# Editing an antibody Fv against ribosomal protein uL14

The target is large ribosomal subunit protein uL14 from Petrotoga mobilis.

Target sequence: MVQLESKIRVADNSGAKVLRVIKVLGGFHKSKGTVGDTVVCSVREAIPHTDLKKGQVVQAVIVRTKKEIRRKDGTYIRFDDNAAVLIDKNKLPLGTRVFGPVAREVREKGYAKIASLAKEVW

Starting Fv, numbered sequentially along each chain: VH: QVQLQESGPGLVAPSQSLSITCTVSGFSSKFDPNNWVRQPPGKGLEWLGMISFRGLTGYNSALKSRLSISKDNSKSQVFLKMNSLHTDDTARYYCARDNLTYIAYWGQGTTLTVSS VL: DIVLTQSPASLSASVGETVTITCRASGNLDYYLAWYQQKQGKSPQLLVYYTDLLYDGVPSRFSGSGSGTQYSLKINSLQPEDFGSYYCQHYENSIWTFGGGTKLEIK

This is the structural model for those sequences.
Amino acid sequence: MVQLESKIRVADNSGAKVLRVIKVLGGFHKSKGTVGDTVVCSVREAIPHTDLKKGQVVQAVIVRTKKEIRRKDGTYIRFDDNAAVLIDKNKLPLGTRVFGPVAREVREKGYAKIASLAKEVW
Amino acid sequence: QVQLQESGPGLVAPSQSLSITCTVSGFSSKFDPNNWVRQPPGKGLEWLGMISFRGLTGYNSALKSRLSISKDNSKSQVFLKMNSLHTDDTARYYCARDNLTYIAYWGQGTTLTVSS
Amino acid sequence: DIVLTQSPASLSASVGETVTITCRASGNLDYYLAWYQQKQGKSPQLLVYYTDLLYDGVPSRFSGSGSGTQYSLKINSLQPEDFGSYYCQHYENSIWTFGGGTKLEIK
């Protein structure tokens, strides 16, 4: 589970490395986000000489969480990290590659392109 | 600091075509899309269309048949073309760049007058 | 297409007063709403995005709120530089929509 002020790892090749969550979208006063949720973030770390800069505000989709995710069939899943993929205003990934597994909830919540770029969907 | 400069013809006759160029200078993320917005004298803002870095376009549905937006990334330029001009197209035309969130950077705008 | 209706269309207020401008949408915006200020003869400037996030350098006397189809911009303790026009704006699927605007005048 990811909440306000959380730092989250970037799982793409957009040029950002670490984000800080400043808003969780999709609900009144929503303070916590999970896989498939959209967050507004500031860039905390970026790869030098890229198009993204520290302090820049971006949108991202949470693709992995350490906190377990309860699924409708009663099973639970969790990942080794909290990670997100940067998106544009059309909800398409900014990068061309997604690193590591992506929760299936990402596809289910309308981010099919992000899921298609991942090697594994859990 | 990002700067946007519009240049256009100023005065055009009805039924002719408009071509406006926006030149982007200063720091600019290649991910930020470019937008065109117009404002008739004394009236509100009207979004015309956008083009993303990847060339994805979106247009105001009421104007789509008359609009074309293109770009030349090597010259840091974005182009607005509008056909079949009417006197109602008289307005100040802005180019504007969003910062991946909302429109944050605006040019000064260039005035187009459509008159015989 | 989403339609944004701002109210009031014009508003007179004195320096020091608190005012609220509203933006009503024809459908759910899911917090994708921004507010812009435009002073006479100037380009618009972003004030608030994602409903309630202040753009860099915007004074804290500005605040946004809302959800669903109802959104508001509140300006506490009006200053002389706050008079001008205000626009709400929504983004969805490569389409941007502006409200009709609210003109804020000195009383």

All structures and effects described here are a structural model's predictions, unverified by experiment.

## Isoleucine in place of heavy Thr57

Here isoleucine in place of heavy Thr57 lowers predicted binding. Neither side chain at this CDR-H2 position steadily touches the target, and heavy Leu100 even gains packing against target Val58, so the contacts leave the loss unexplained.

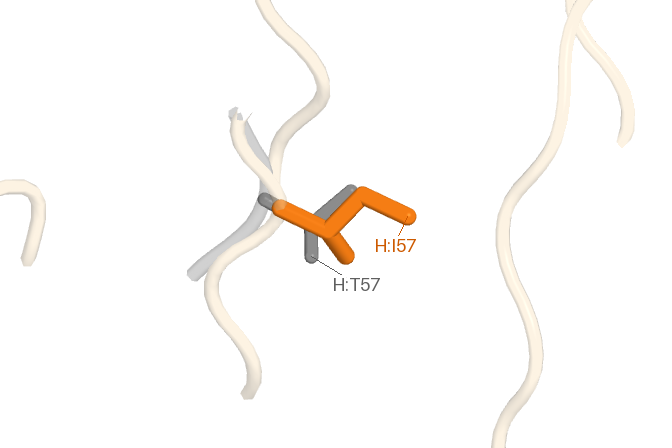
Isoleucine in place of heavy Thr57, with no target residue close enough to draw; close-ups show old side chains gray, new ones orange and target residues blue. Each close-up shows one of several predicted models, with close polar atoms joined by dashes; some don't hold up in repeat predictions, and the text doesn't count them.

## Tyrosine in place of heavy Phe27

In silico, tyrosine in place of heavy Phe27 should sharply lower affinity. The CDR-H1 phenylalanine rests against target Lys53, whereas the variant cannot be placed reliably on the target. The added hydroxyl may make the ring too long for this spot.

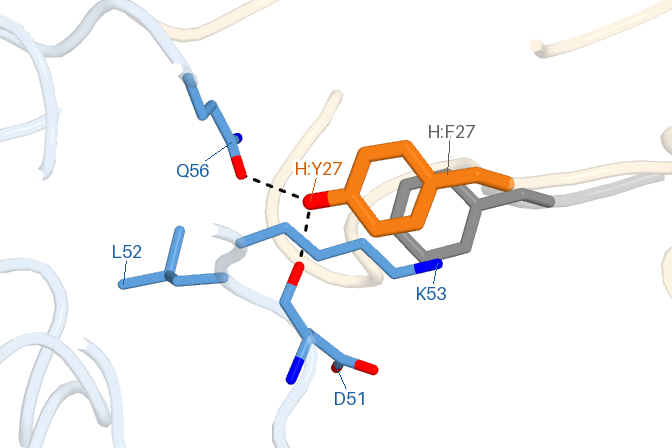
Tyrosine in place of heavy Phe27, with target Asp51, Leu52, Lys53 and Gln56.

## Histidine in place of light Tyr31

With histidine in place of light Tyr31, the Fv is predicted to bind about as before. This CDR-L1 tyrosine lies against target Gly27 and hydrogen-bonds to the backbone of Gly27 and Phe28. Histidine keeps the Gly27 bond and packs against target Lys23 and Leu25. Heavy Tyr102 gains a bond to target Lys89's backbone while light Tyr50 loses its bond to target Gln59, so the changes may cancel. The parent sequence stays.

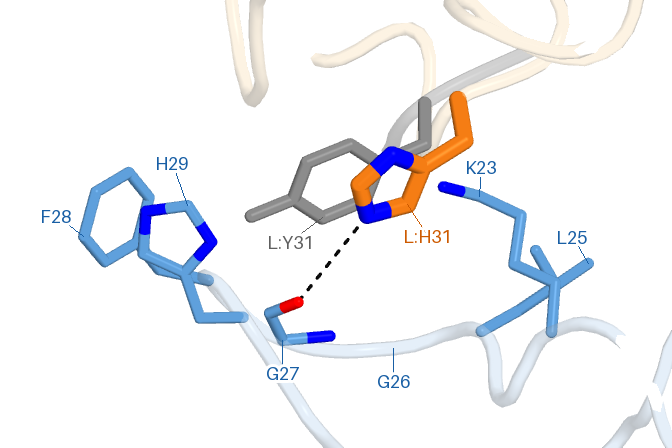
Histidine in place of light Tyr31, with target Lys23 and Leu25 through His29.

## Phenylalanine in place of light Tyr49

Here phenylalanine in place of light Tyr49 weakens modelled binding. The framework tyrosine packs against target Val57, which phenylalanine only grazes. The hydroxyl perhaps supplies reach or helps position the ring.

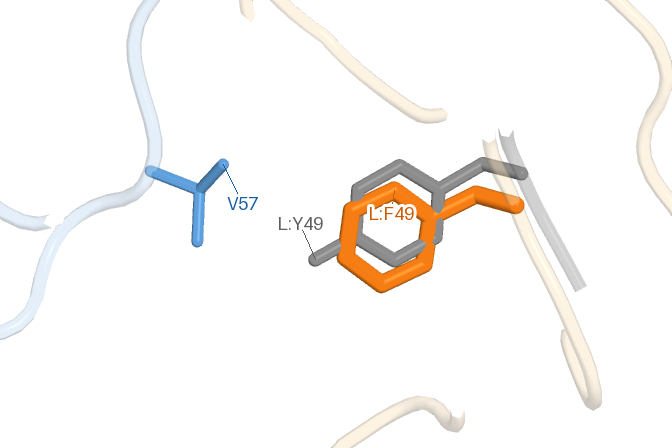
Phenylalanine in place of light Tyr49, with target Val57.

## Histidine in place of heavy Phe27 and light Tyr31

In silico, histidine in place of both heavy Phe27 and light Tyr31 should leave affinity about unchanged. Heavy His27 still meets target Lys53, suggesting that a compact ring suffices there. Light His31 now merely brushes target Gly26 through Phe28, so tyrosine's backbone bonds look dispensable. Neither edit is kept.

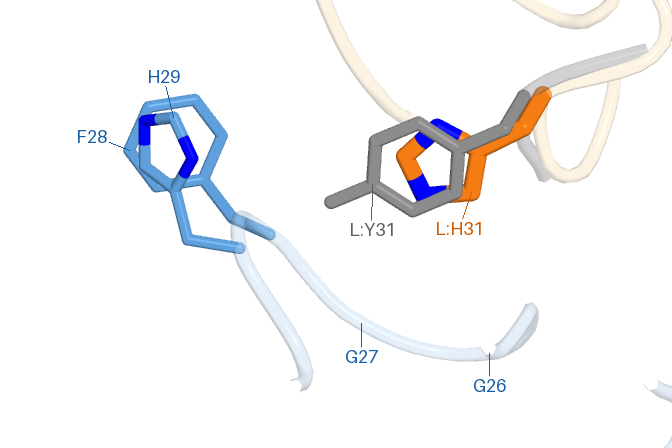
Histidine in place of light Tyr31, with target Gly26 through His29.

## Tyrosine in place of light Asp30, isoleucine in place of light Leu53

With tyrosine in place of light Asp30 and isoleucine in place of light Leu53, the Fv is expected to bind far more loosely. In the parent sequence, Asp30 in CDR-L1 skims target Gly26, and Leu53 in CDR-L2 packs against target Ile22. The variant has no dependable pose; either the added bulk or the altered branching could be responsible.

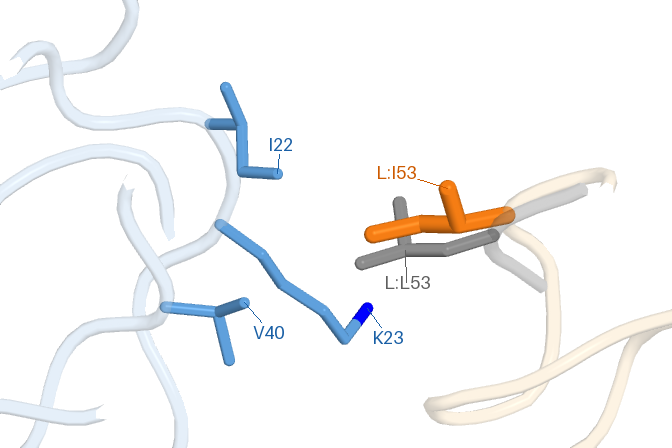
Isoleucine in place of light Leu53, overlaid on the parent sequence's pose, with target Ile22, Lys23 and Val40.

## Glycine in place of heavy Asp98, asparagine in place of light Tyr31

Here glycine in place of heavy Asp98 and asparagine in place of light Tyr31 greatly reduce predicted binding. Glycine removes CDR-H3's salt bridge to target Lys89, and asparagine removes the ring beside target Gly27. The model settles on no convincing complex, and the two effects cannot be separated.

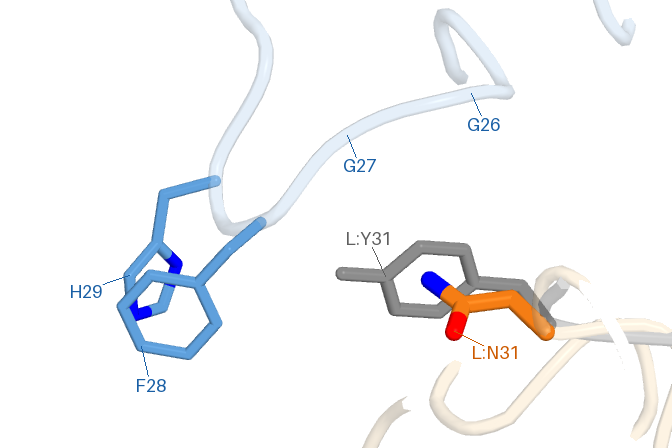
Asparagine in place of light Tyr31, overlaid on the parent sequence's pose, with target Gly26 through His29.

## Glutamine in place of heavy Tyr102

In silico, glutamine in place of heavy Tyr102 should have little effect on affinity. Both side chains make only glancing contact with target Lys89, so this CDR-H3 position seems not to need a ring. The parent sequence is retained.

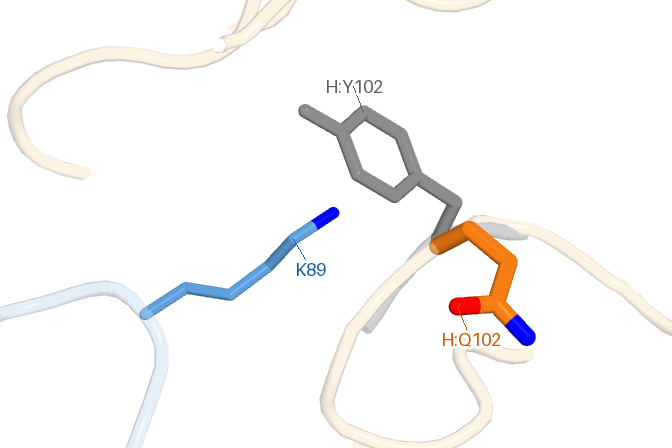
Glutamine in place of heavy Tyr102, with target Lys89.

## Methionine in place of light Leu53

With methionine in place of light Leu53, the Fv is predicted to bind much more weakly. Leucine's packing against target Ile22 gives way to an uncertain pose. Methionine is also hydrophobic, but longer and more flexible, which suggests that shape matters here, as it may have with isoleucine.

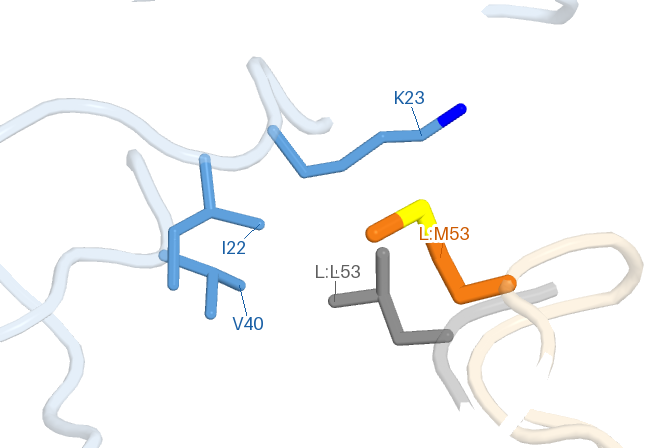
Methionine in place of light Leu53, with target Ile22, Lys23 and Val40.

## Lysine in place of light Asp52

Here lysine in place of light Asp52 sharply lowers computed binding. The CDR-L2 aspartate forms a salt bridge with target Lys23. Reversing the charge probably turns attraction into repulsion, and no reliable pose emerges.

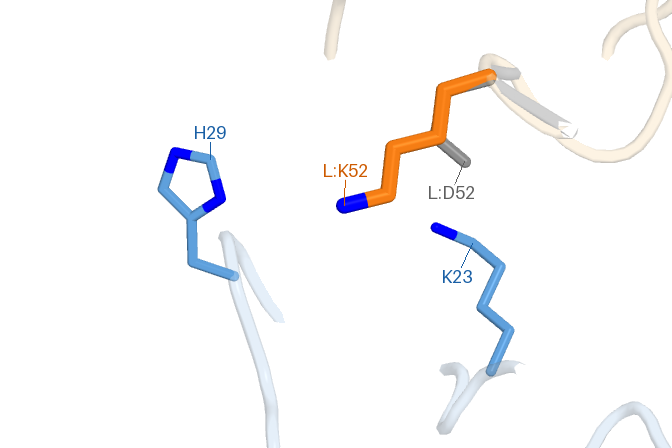
Lysine in place of light Asp52, overlaid on the parent sequence's pose, with target Lys23 and His29.

## Serine in place of heavy Pro33 and Gly58

In silico, serine in place of both heavy Pro33 and heavy Gly58 should raise affinity substantially. Position 33 in CDR-H1 grazes target Lys89 before and after, and position 58 in CDR-H2 still makes no lasting contact. The new interactions lie nearby: heavy Ser29 hydrogen-bonds to target Asp51's backbone, and heavy Lys30's backbone also bonds to Asp51.

Removing proline's rigid ring may let CDR-H1 settle against the target, although neither edit is tested alone. This variant becomes the parent sequence.

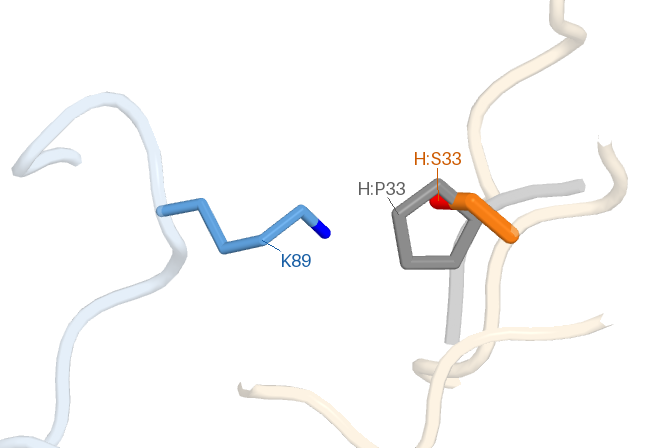
Serine in place of heavy Pro33, with target Lys89.

## Glutamine in place of heavy Asp98

With glutamine in place of heavy Asp98, the Fv is expected to bind far less tightly. The salt bridge to target Lys89 becomes a hydrogen bond from glutamine's backbone. Heavy Ser33 and Asn99 also bond to that lysine, but the recently gained bonds to target Asp51 disappear. Neutral partners apparently cannot replace the negative charge.

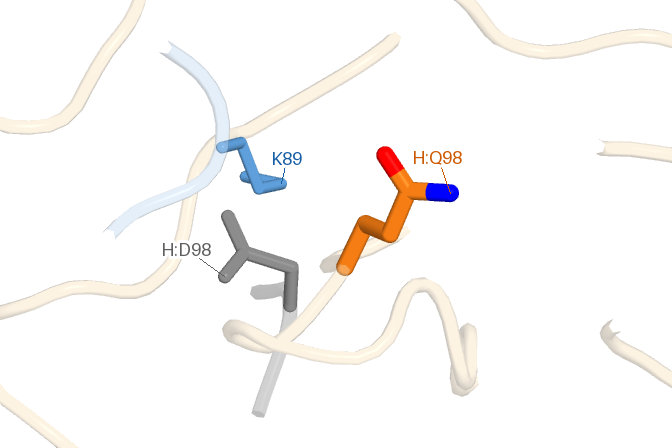
Glutamine in place of heavy Asp98, with target Lys89.

## Arginine in place of light Tyr49 and Tyr50

Here arginine in place of both light Tyr49 and light Tyr50 causes a large drop in predicted binding. Tyr49 meets target Val57, while Tyr50 in CDR-L2 covers target Lys23, Leu25 and Val40 and hydrogen-bonds to Gln59. The variant cannot be confidently positioned. Positive charges plausibly suit this largely hydrophobic, lysine-flanked patch poorly, though either edit might dominate.

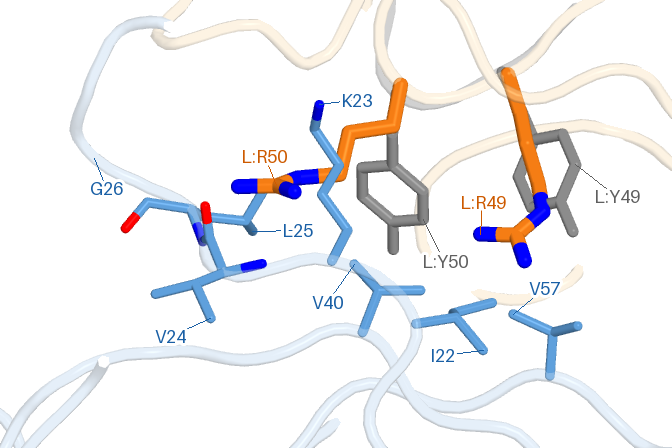
Arginine in place of light Tyr49 and Tyr50, overlaid on the parent sequence's pose, with target Ile22 through Gly26, Val40 and Val57.

## Glycine in place of heavy Asp98, tyrosine in place of light Trp96

In silico, glycine in place of heavy Asp98 and tyrosine in place of light Trp96 should greatly lower affinity. Target Lys89 loses both its salt bridge and the CDR-L3 tryptophan's packing, and neither replacement holds a contact. Heavy Phe53 and Leu100 also release target Leu94. Given the glutamine result, the missing charge probably contributes; tyrosine's share is unknown.

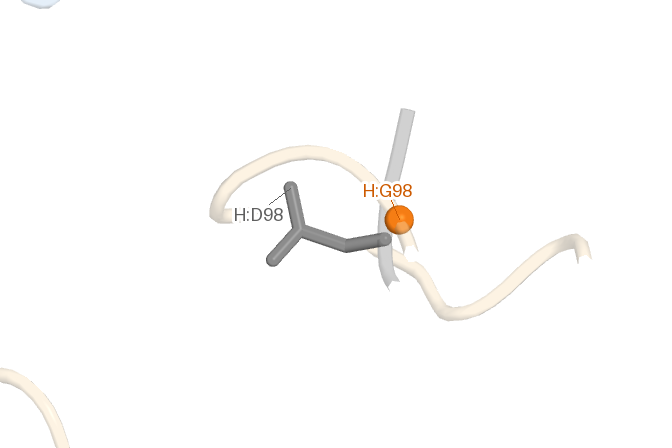
Glycine in place of heavy Asp98, with the old binder overlaid on the new pose and no target residue close enough to draw.

## Glutamine in place of light Asn93, threonine in place of light Ser94

With glutamine in place of light Asn93 and threonine in place of light Ser94, the Fv is predicted to bind more loosely. CDR-L3 position 93 stays peripheral, while position 94 and light Tyr91 both lose hydrogen bonds to target Asn90. The larger side chains may disturb this polar network, and new light-chain contacts with target Gly26, Phe28 and His29 apparently do not compensate.

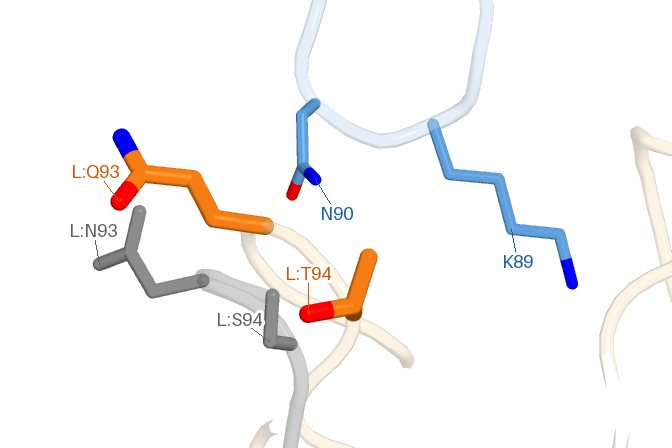
Glutamine in place of light Asn93 and threonine in place of light Ser94, with target Lys89 and Asn90.

## Aspartate in place of light Leu33

Here aspartate in place of light Leu33 raises predicted binding. Neither residue at this CDR-L1 position steadily contacts the target, so the effect is presumably indirect. Heavy Ser33 now hydrogen-bonds to target Lys89, heavy Met50 packs against that lysine, and heavy Asn99 bonds to target Val57's backbone.

In exchange, heavy Lys30's backbone bond to target Asp51, heavy Phe53's packing against target Leu94 and heavy Arg54's salt bridge to target Asp88 are lost. This variant becomes the parent sequence.

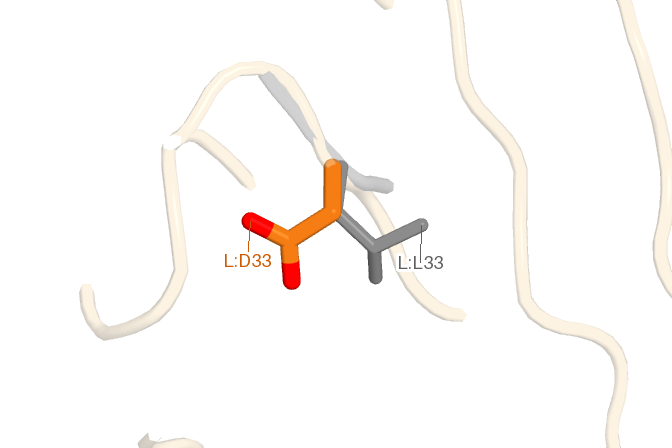
Aspartate in place of light Leu33, with no target residue close enough to draw.

## Histidine in place of light Tyr91

In silico, histidine in place of light Tyr91 should lower affinity. The CDR-L3 tyrosine packs against target Lys89 and hydrogen-bonds to Asn90, whereas histidine, probably too short to do both, only brushes Lys89. The pose shifts, restoring the heavy Lys30, Phe53 and Arg54 contacts but losing those of heavy Met50 with target Lys89 and of heavy Asn99 and Leu100 with target Val57.

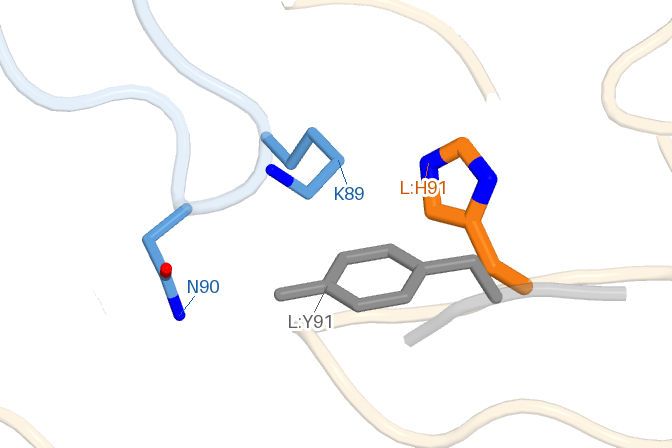
Histidine in place of light Tyr91, with target Lys89 and Asn90.

## The resulting design and the target's preferences

The best design carries serine in place of heavy Pro33 and Gly58, and aspartate in place of light Leu33. Its interface is modelled with confidence, and it is predicted to bind far better than the starting Fv.

Final sequence: VH: QVQLQESGPGLVAPSQSLSITCTVSGFSSKFDSNNWVRQPPGKGLEWLGMISFRGLTSYNSALKSRLSISKDNSKSQVFLKMNSLHTDDTARYYCARDNLTYIAYWGQGTTLTVSS VL: DIVLTQSPASLSASVGETVTITCRASGNLDYYDAWYQQKQGKSPQLLVYYTDLLYDGVPSRFSGSGSGTQYSLKINSLQPEDFGSYYCQHYENSIWTFGGGTKLEIK

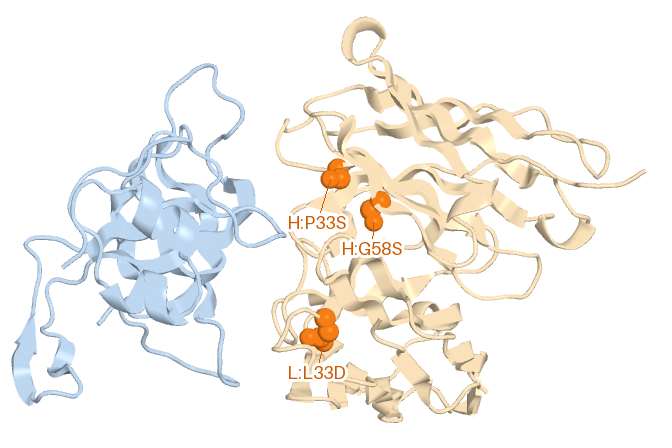
The final complex, with the target pale blue, the binder pale orange and side chains that differ from the start as orange spheres.

The predictions favor negative charges facing the target's lysines: heavy Asp98 for Lys89 and light Asp52 for Lys23. Around target Lys89 and Asn90, they favor light Tyr91's long, hydrogen-bonding ring, supported by heavy Ser33 and Met50. Light Tyr32 and Tyr50 cover target Leu25 and bond to Gln59, light Leu53 fits against target Ile22, and heavy Phe31 meets target Leu52 and Leu94. Tyrosine is preferred over phenylalanine at light 49, while histidine is tolerated at light 31 and, alongside it, at heavy 27.

The model disfavors neutralizing heavy Asp98, introducing positive charge around light 49 to 52, reshaping light Leu53, adding a hydroxyl to heavy Phe27, and enlarging light 93 and 94 together. Its gains come from positions that initially have little or no target contact, apparently by helping other residues settle against the target.